The site on this bacterial DinB family protein posed a problem of mixed chemistry. Aromatic and aliphatic side chains lay on its helices beside amides and an aspartate, with a threonine, a proline and lysines in the adjoining loops. A binder had to cover nonpolar surface while leaving the polar groups with partners or with access to water.

Target sequence: MEMKAYLIEIFEYNSSTNKKLLEKIELLPDREESIKLFSHLINCQYKWFARILKTPGYEKMDWWIPVYDFNKLEEEWNNSVQNWFDYLNTKTEDQLAAETNFIGYDGSLWAATPKDIALQLNYHSIHHRAQIQTLIRQQGVEPDFVDYIGTKYRRLG

Starting minibinder, 64 residues: MTEEEKIVLEEVQTANQLQFYLLQLARANGASSERIEEIRSAVNAAKDDMSEETRLALIRRFLN

The two are predicted to dock like this:
Amino acid sequence: MEMKAYLIEIFEYNSSTNKKLLEKIELLPDREESIKLFSHLINCQYKWFARILKTPGYEKMDWWIPVYDFNKLEEEWNNSVQNWFDYLNTKTEDQLAAETNFIGYDGSLWAATPKDIALQLNYHSIHHRAQIQTLIRQQGVEPDFVDYIGTKYRRLG
Amino acid sequence: MTEEEKIVLEEVQTANQLQFYLLQLARANGASSERIEEIRSAVNAAKDDMSEETRLALIRRFLN
Repeated sequence: MEMKAYLIEIFEYNSSTNKKLLEKIELLPDREESIKLFSHLINCQYKWFARILKTPGYEKMDWWIPVYDFNKLEEEWNNSVQNWFDYLNTKTEDQLAAETNFIGYDGSLWAATPKDIALQLNYHSIHHRAQIQTLIRQQGVEPDFVDYIGTKYRRLG
Repeated sequence: MTEEEKIVLEEVQTANQLQFYLLQLARANGASSERIEEIRSAVNAAKDDMSEETRLALIRRFLN
């Protein structure tokens, strides 16, 4: 499996898993922190995309703002993921492995590869998904079982 | 074509990428809701022909 195809598969798994969280978040007596964390995932998807495309003003985009209304979360998440599917399908393996430059918060210049940025978005999502699952469980709702290997393994015999 | 335009065209190739780019540019410039909708409409109308010429024309049209 080539790097691009693997990245697309990881985004598909991550997106499916995150959208299932929304069903549980809806049930929470206090959804505020879960909505904030989910919005943060969306904001990071948009800001990293803006950095790669070098859109004017990307350095002023906030990692934590906006905090979306709950009923907008799925739409905004889907749009942000579609940006990344479109990008990954557009680029070659070599382009995904090549460095891109961006200006950090303090004006400093940094470099990373699109493949590592894509990986970071998915690792970052795992981190905050675990926090949201804890918030769900702490409020008496059972979160869905989430285990990547469960999508891959099979029983022999 | 300027060097800045060449750089943008290398990164912005699809209708989705172009729309995102133009909307971010418009928001950075404080554009009205009418301007936002004009951009969405123009990109959608051209979505089946995202040649370099088309993308460049749309970028120039919505600059400022």

All structures and binding outcomes here were computed, with no measured affinities behind them.

In the starting model, most contacts came from the binder's second helix. Its N16 and Q17 made hydrogen bonds along the target's N83, D86 and T90, its F20 lay against target F49, A50 and T55, and its Y21, Q24 and L25 covered the target loop at T55 and P56. A script chose the changes, applying each trial to the best design so far, called the baseline.

Trial 1 changed T to S at position 14, in a binder loop, and N to Q at position 16, in the second helix. The pair was favored by the calculation. Serine kept the hydrogen bond to target D86 but gave up threonine's packing against D86 and T90. Glutamine preserved the contacts with target N83 and D86 and added a hydrogen bond to the Q82 backbone, plausibly through its longer reach. Binder E11 traded its salt bridge with target K91 for a backbone hydrogen bond. Both changes entered the baseline.

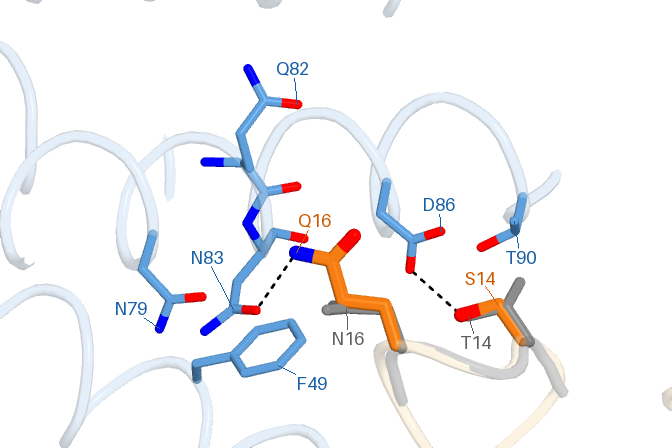
T to S at position 14 and N to Q at position 16, with old side chains gray, new ones orange and target residues, including Q82, N83 and D86, blue. Only one of the repeated predictions is pictured each time, with dashes for its possible hydrogen bonds; the text follows the consensus of the predictions, so the two can differ.

Trial 2 combined Q to S at position 17 with F to M at position 20, both in the second helix. The variant was far less likely to bind, by the model, and was dropped. Binder Q17 had touched target L53 and hydrogen-bonded to D86 and T90, while binder F20 had covered the patch around target F49. A shorter side chain and a lost ring may have left both areas underfilled, but no reliable complex emerged to show it.

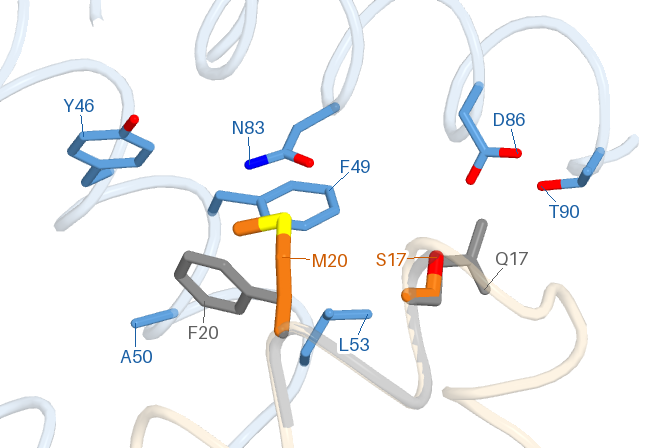
Q to S at position 17 and F to M at position 20, overlaid on the earlier pose near target F49, L53 and D86.

In trial 3, S to Y at position 14 and Q to W at position 17 were predicted to diminish binding sharply. Both original residues had hydrogen-bonded to target D86. The binder could not be placed with confidence, so crowding of that aspartate by the bulky rings was only a possible explanation.

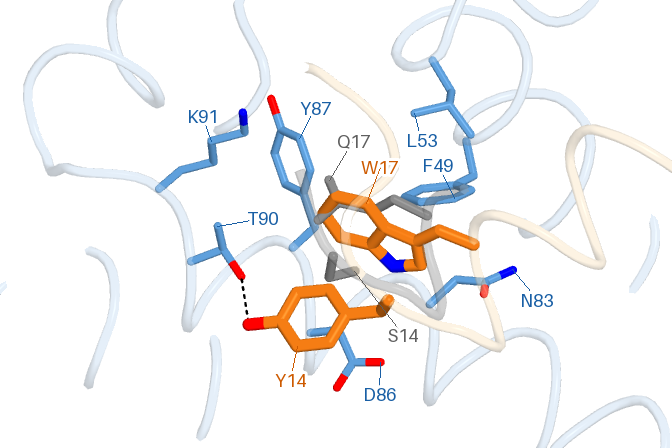
S to Y at position 14 and Q to W at position 17, beside target D86, Y87 and T90.

Trial 4 paired Q to S at position 17 with F to L at position 20 and was strongly disfavored by the calculation. Leucine offered nonpolar surface without the flat ring that had met target F49, and the binder's position became uncertain. Since trial 2 shared the serine, neither result isolated the role of position 20.

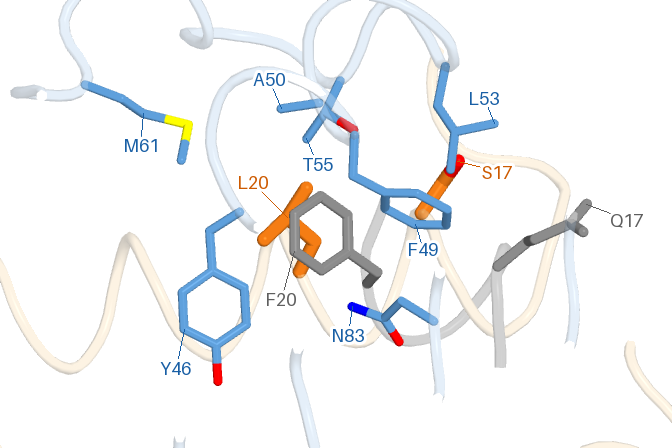
Q to S at position 17 and F to L at position 20, near target F49, A50 and L53.

Trial 5 changed F to W at position 20 and A to I at position 28, further along the same helix. This design was much less likely to bind, by the model. Binder F20 had rested against target F49 and A50, whereas binder A28 had only grazed target P56. Either larger side chain might have held the helix off the surface, but there was no dependable structure to inspect.

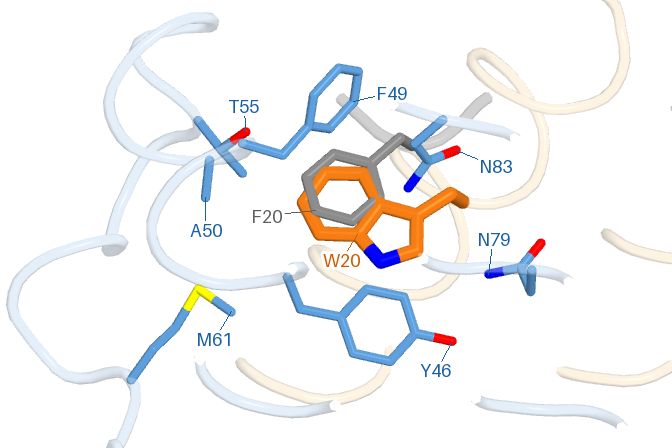
F to W at position 20, among target Y46, F49, A50 and T55.

Trial 6 made E to D at position 11, in the first helix, and A to G at position 28. Together they were predicted to diminish binding greatly. The baseline's backbone hydrogen bond from binder E11 to target K91 and its slight contact with target P56 did little to explain this, and the variant had no well-defined placement. Both new residues generally suit helices less well, which may have contributed.

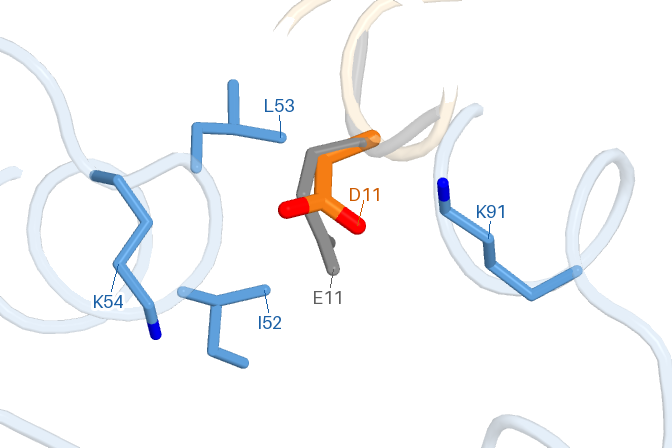
E to D at position 11, overlaid on the earlier pose near target L53, K54 and K91.

Trial 7 made Q to M at position 17 and L to Q at position 63. These changes were predicted to boost binding. Methionine gave up glutamine's hydrogen bonds to target D86 and T90 and its contact with L53, settling against F49, D86 and Y87. A flexible nonpolar chain plausibly suited those aromatic rings better than an amide. Position 63, in the fourth helix, had no persistent target contact before or after, making methionine the likelier cause, though it was not tested alone.

Nearby, binder E11 regained its salt bridge with target K91, binder S14 packed against target D86, and binder Q16 switched from the backbone of target Q82 to that of N79. Both changes were carried forward.

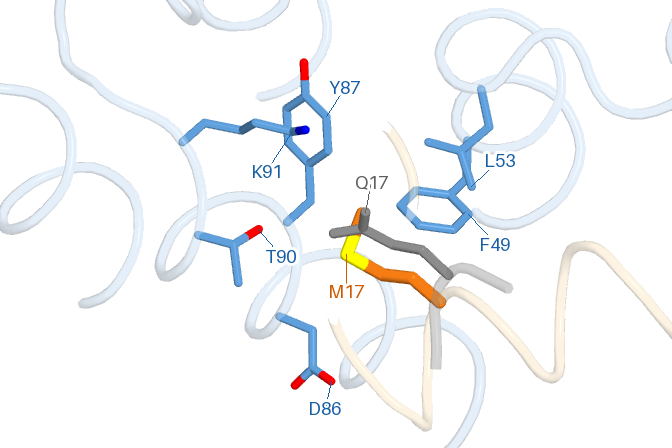
Q to M at position 17, with target F49, D86 and Y87.

Trial 8, Q to R at position 16 with M to L at position 17, was heavily disfavored by the calculation. Arginine formed a salt bridge with target D86 but lost the hydrogen bonds to N83 and the N79 backbone. Leucine touched the same residues as methionine. Packing also lapsed between binder S14, Q24 and A28 and target D86, M61 and P56, respectively. The new charge pair apparently could not offset these losses.

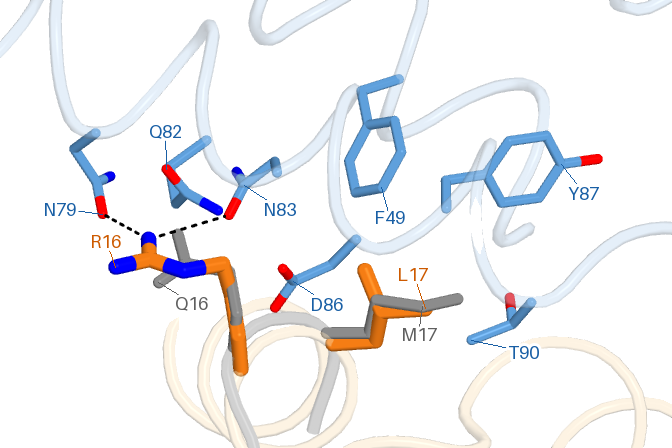
Q to R at position 16 and M to L at position 17, near target F49, N79, N83 and D86.

With M to S at position 17 and Q to D at position 24, the design in trial 9 was far less likely to bind, by the model. No trustworthy arrangement was found. Serine was probably too small to replace methionine against target F49 and Y87, and aspartate brought a charge to where glutamine had met target T55 and M61. Their effects could not be separated.

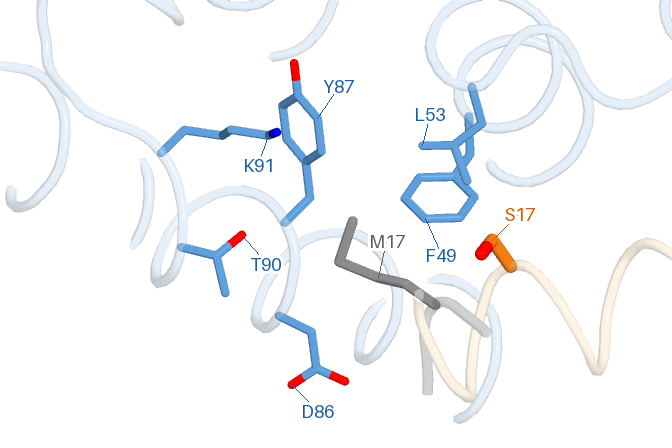
M to S at position 17, beside target F49, D86 and Y87.

Trial 10 changed only Q to L at position 24, in the second helix, and was predicted to diminish binding severely. Glutamine had lain against target T55 and M61, and with leucine the complex was no longer well defined. This spot may have preferred a long, unbranched side chain with a polar tip, although the old contacts did not explain so large a loss.

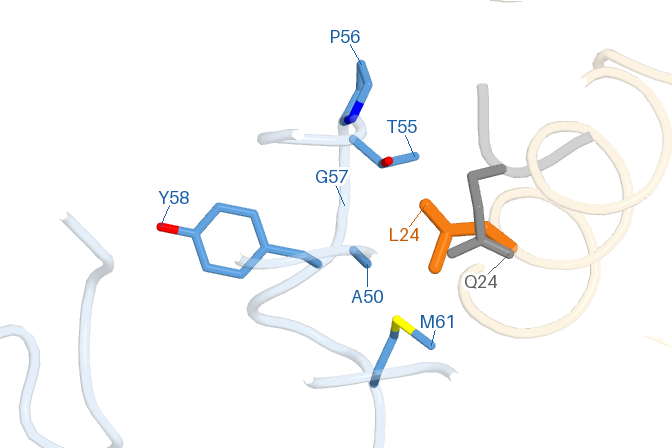
Q to L at position 24, near target T55, P56 and M61.

In trial 11, Y to V at position 21 was strongly disfavored by the calculation. The tyrosine had covered target T55 and P56, and aromatic rings often stack well on proline. Valine offered less surface and, being branched near the backbone, may also have suited the second helix poorly. Its own contacts could not be modelled reliably.

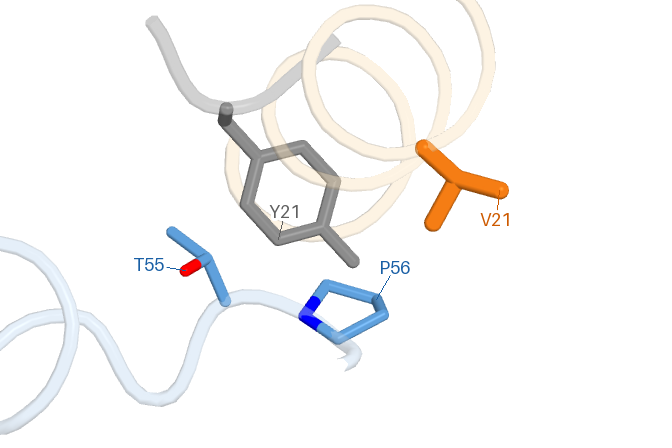
Y to V at position 21, overlaid on the earlier pose beside target T55 and P56.

Trial 12 changed I to Y at position 7, in the first helix. The design was more likely to bind, by the model. Isoleucine had made no lasting contact with the target, whereas tyrosine hydrogen-bonded to the backbone of target L53. The ring presumably carried its hydroxyl far enough to extend the interface. Although binder E10 lost a backbone hydrogen bond to target K91, the change joined the baseline.

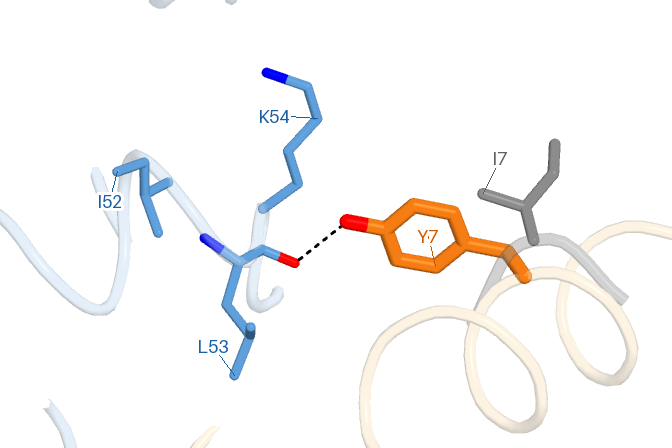
I to Y at position 7, with target I52, L53 and K54.

Trial 13 combined Q to M at position 16 with Y to Q at position 21, which was predicted to diminish binding by a wide margin. Methionine lacked the amide that had bonded to target N79 and N83, and glutamine lacked the ring that had covered target T55 and P56. Either loss could have mattered, but the variant's placement was too uncertain to tell.

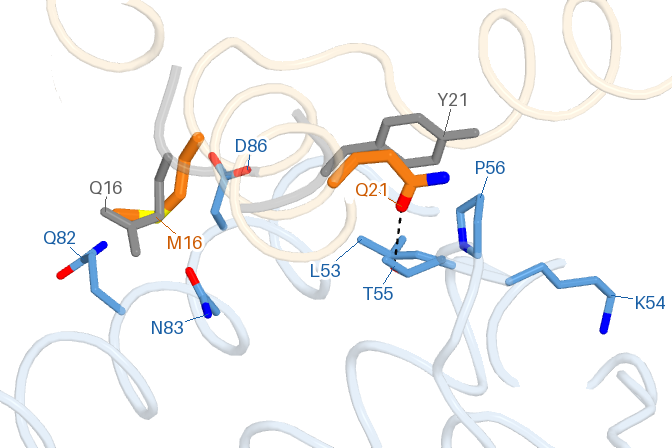
Q to M at position 16 and Y to Q at position 21, near target T55, P56, Q82 and N83.

Trial 14 tested S to Y at position 14 alone. The variant was much less likely to bind, by the model. Serine had sat against target D86 and hydrogen-bonded to it, as threonine had at the start, while tyrosine gave no credible complex. All three carry a hydroxyl, so size seemed the likely difficulty in this loop.

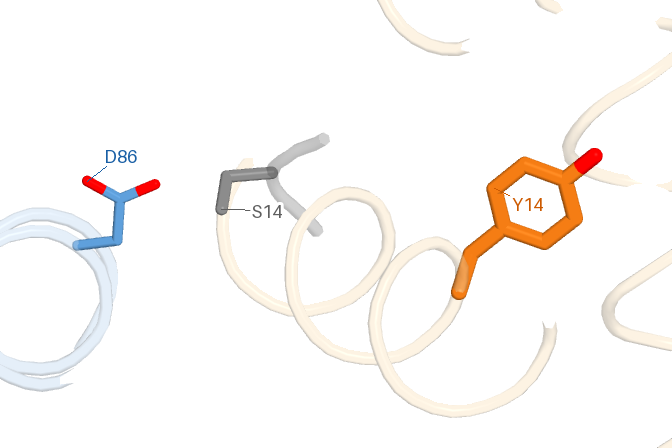
S to Y at position 14, overlaid on the earlier pose beside target D86.

Trial 15, Q to N at position 16, restored the starting residue and was disfavored by the calculation. Asparagine kept the hydrogen bonds to target N79 and N83 and the contact with Q82, but no longer packed against N83 or D86. Binder E11 also lost its backbone hydrogen bond to target K91. This single change suggested that glutamine's extra methylene supplied useful packing.

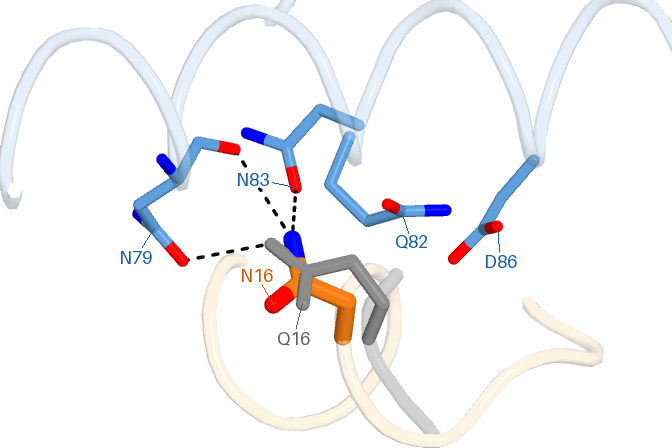
Q to N at position 16, among target N79, Q82, N83 and D86.

Trial 16 made V to I at position 12, in the binder loop, and Y to A at position 21. The pair was predicted to diminish binding. Isoleucine touched target L53 as valine had, but alanine only brushed target T55 and no longer reached P56. The missing ring was the more visible loss, though neither change was isolated. The penalty was milder than with valine in trial 11, so size alone did not seem to govern position 21.

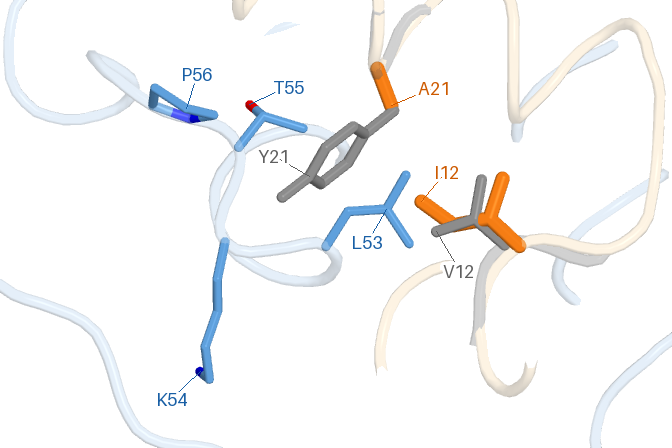
V to I at position 12 and Y to A at position 21, near target L53, T55 and P56.

Trial 17 changed Y to N at position 7 and F to V at position 20. The design was about as likely to bind as the baseline, by the model, and was not adopted. The binder shifted, bringing valine against target F49, D86 and Y87, whereas phenylalanine had met Y46, F49, A50, T55 and N83. Asparagine touched target K54 in place of tyrosine's bond to L53.

Binder E4 and V8 gained contact with target P56, though E4 also approached the like-charged target E59. Binder E11 lost its hold on target K91, and binder V12 left target L53. Gains and losses apparently balanced in this new arrangement, which did not show that valine would serve in the old one.

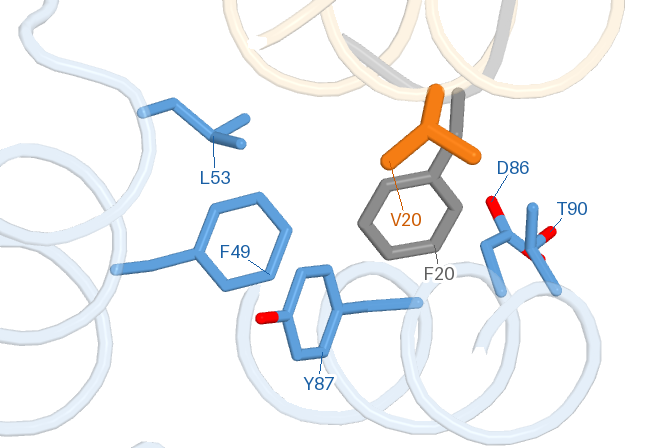
F to V at position 20, with the old binder overlaid on the new pose near target F49, D86 and Y87.

Trial 18 paired M to S at position 17 with Y to F at position 21 and was strongly disfavored by the calculation. Phenylalanine preserved the contacts with target T55 and P56, but serine kept only target F49, losing D86 and Y87. Binder Y7 moved its hydrogen bond from the backbone of target L53 to that of I52. Lost packing at position 17 was the more plausible cause, though the missing tyrosine hydroxyl could not be excluded.

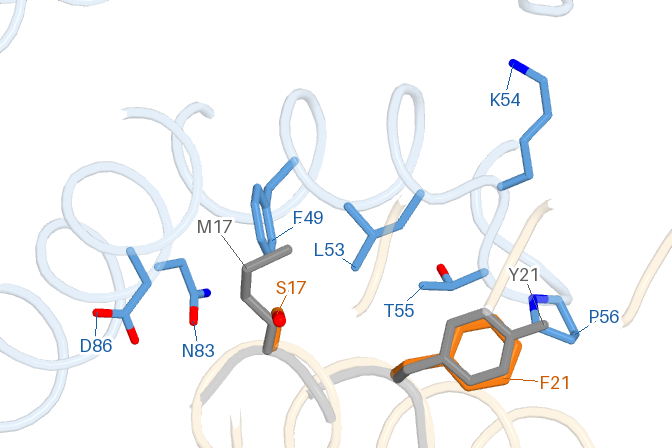
M to S at position 17 and Y to F at position 21, near target F49, T55, P56 and D86.

The best design overall came from trial 12 and carried Y7, S14, Q16, M17 and Q63. It was far more likely to bind than the start, by the model, and its interface was predicted with confidence.

Final sequence: MTEEEKYVLEEVQSAQMLQFYLLQLARANGASSERIEEIRSAVNAAKDDMSEETRLALIRRFQN

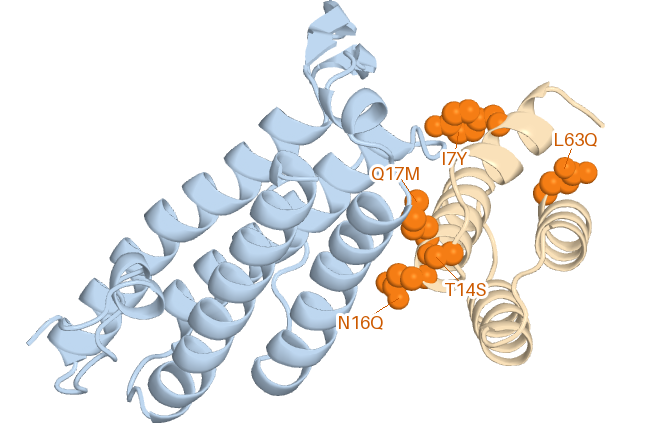
The whole final complex, with the target pale blue, the binder pale orange and side chains that differ from the start as orange spheres.

The predictions favored a second helix that presented polar and nonpolar groups side by side: a long neutral amide at position 16 for target N79 and N83, and methionine at 17 for target F49 and Y87. In this pose they also favored phenylalanine at 20 over target Y46, F49 and A50, tyrosine at 21 over T55 and P56, and glutamine at 24 beside T55. Around that core, the preferred design had a small hydroxyl residue at 14 for target D86, glutamate at 11 for target K91, and tyrosine at 7 reaching the target L53 backbone.

Single changes argued against tyrosine at 14, asparagine at 16, valine at 21 and leucine at 24. Serine at 17 was disfavored whenever it appeared, though always alongside another change. Overall, the calculation favored keeping close packing along the second helix while adding polar contact at the edge of the site.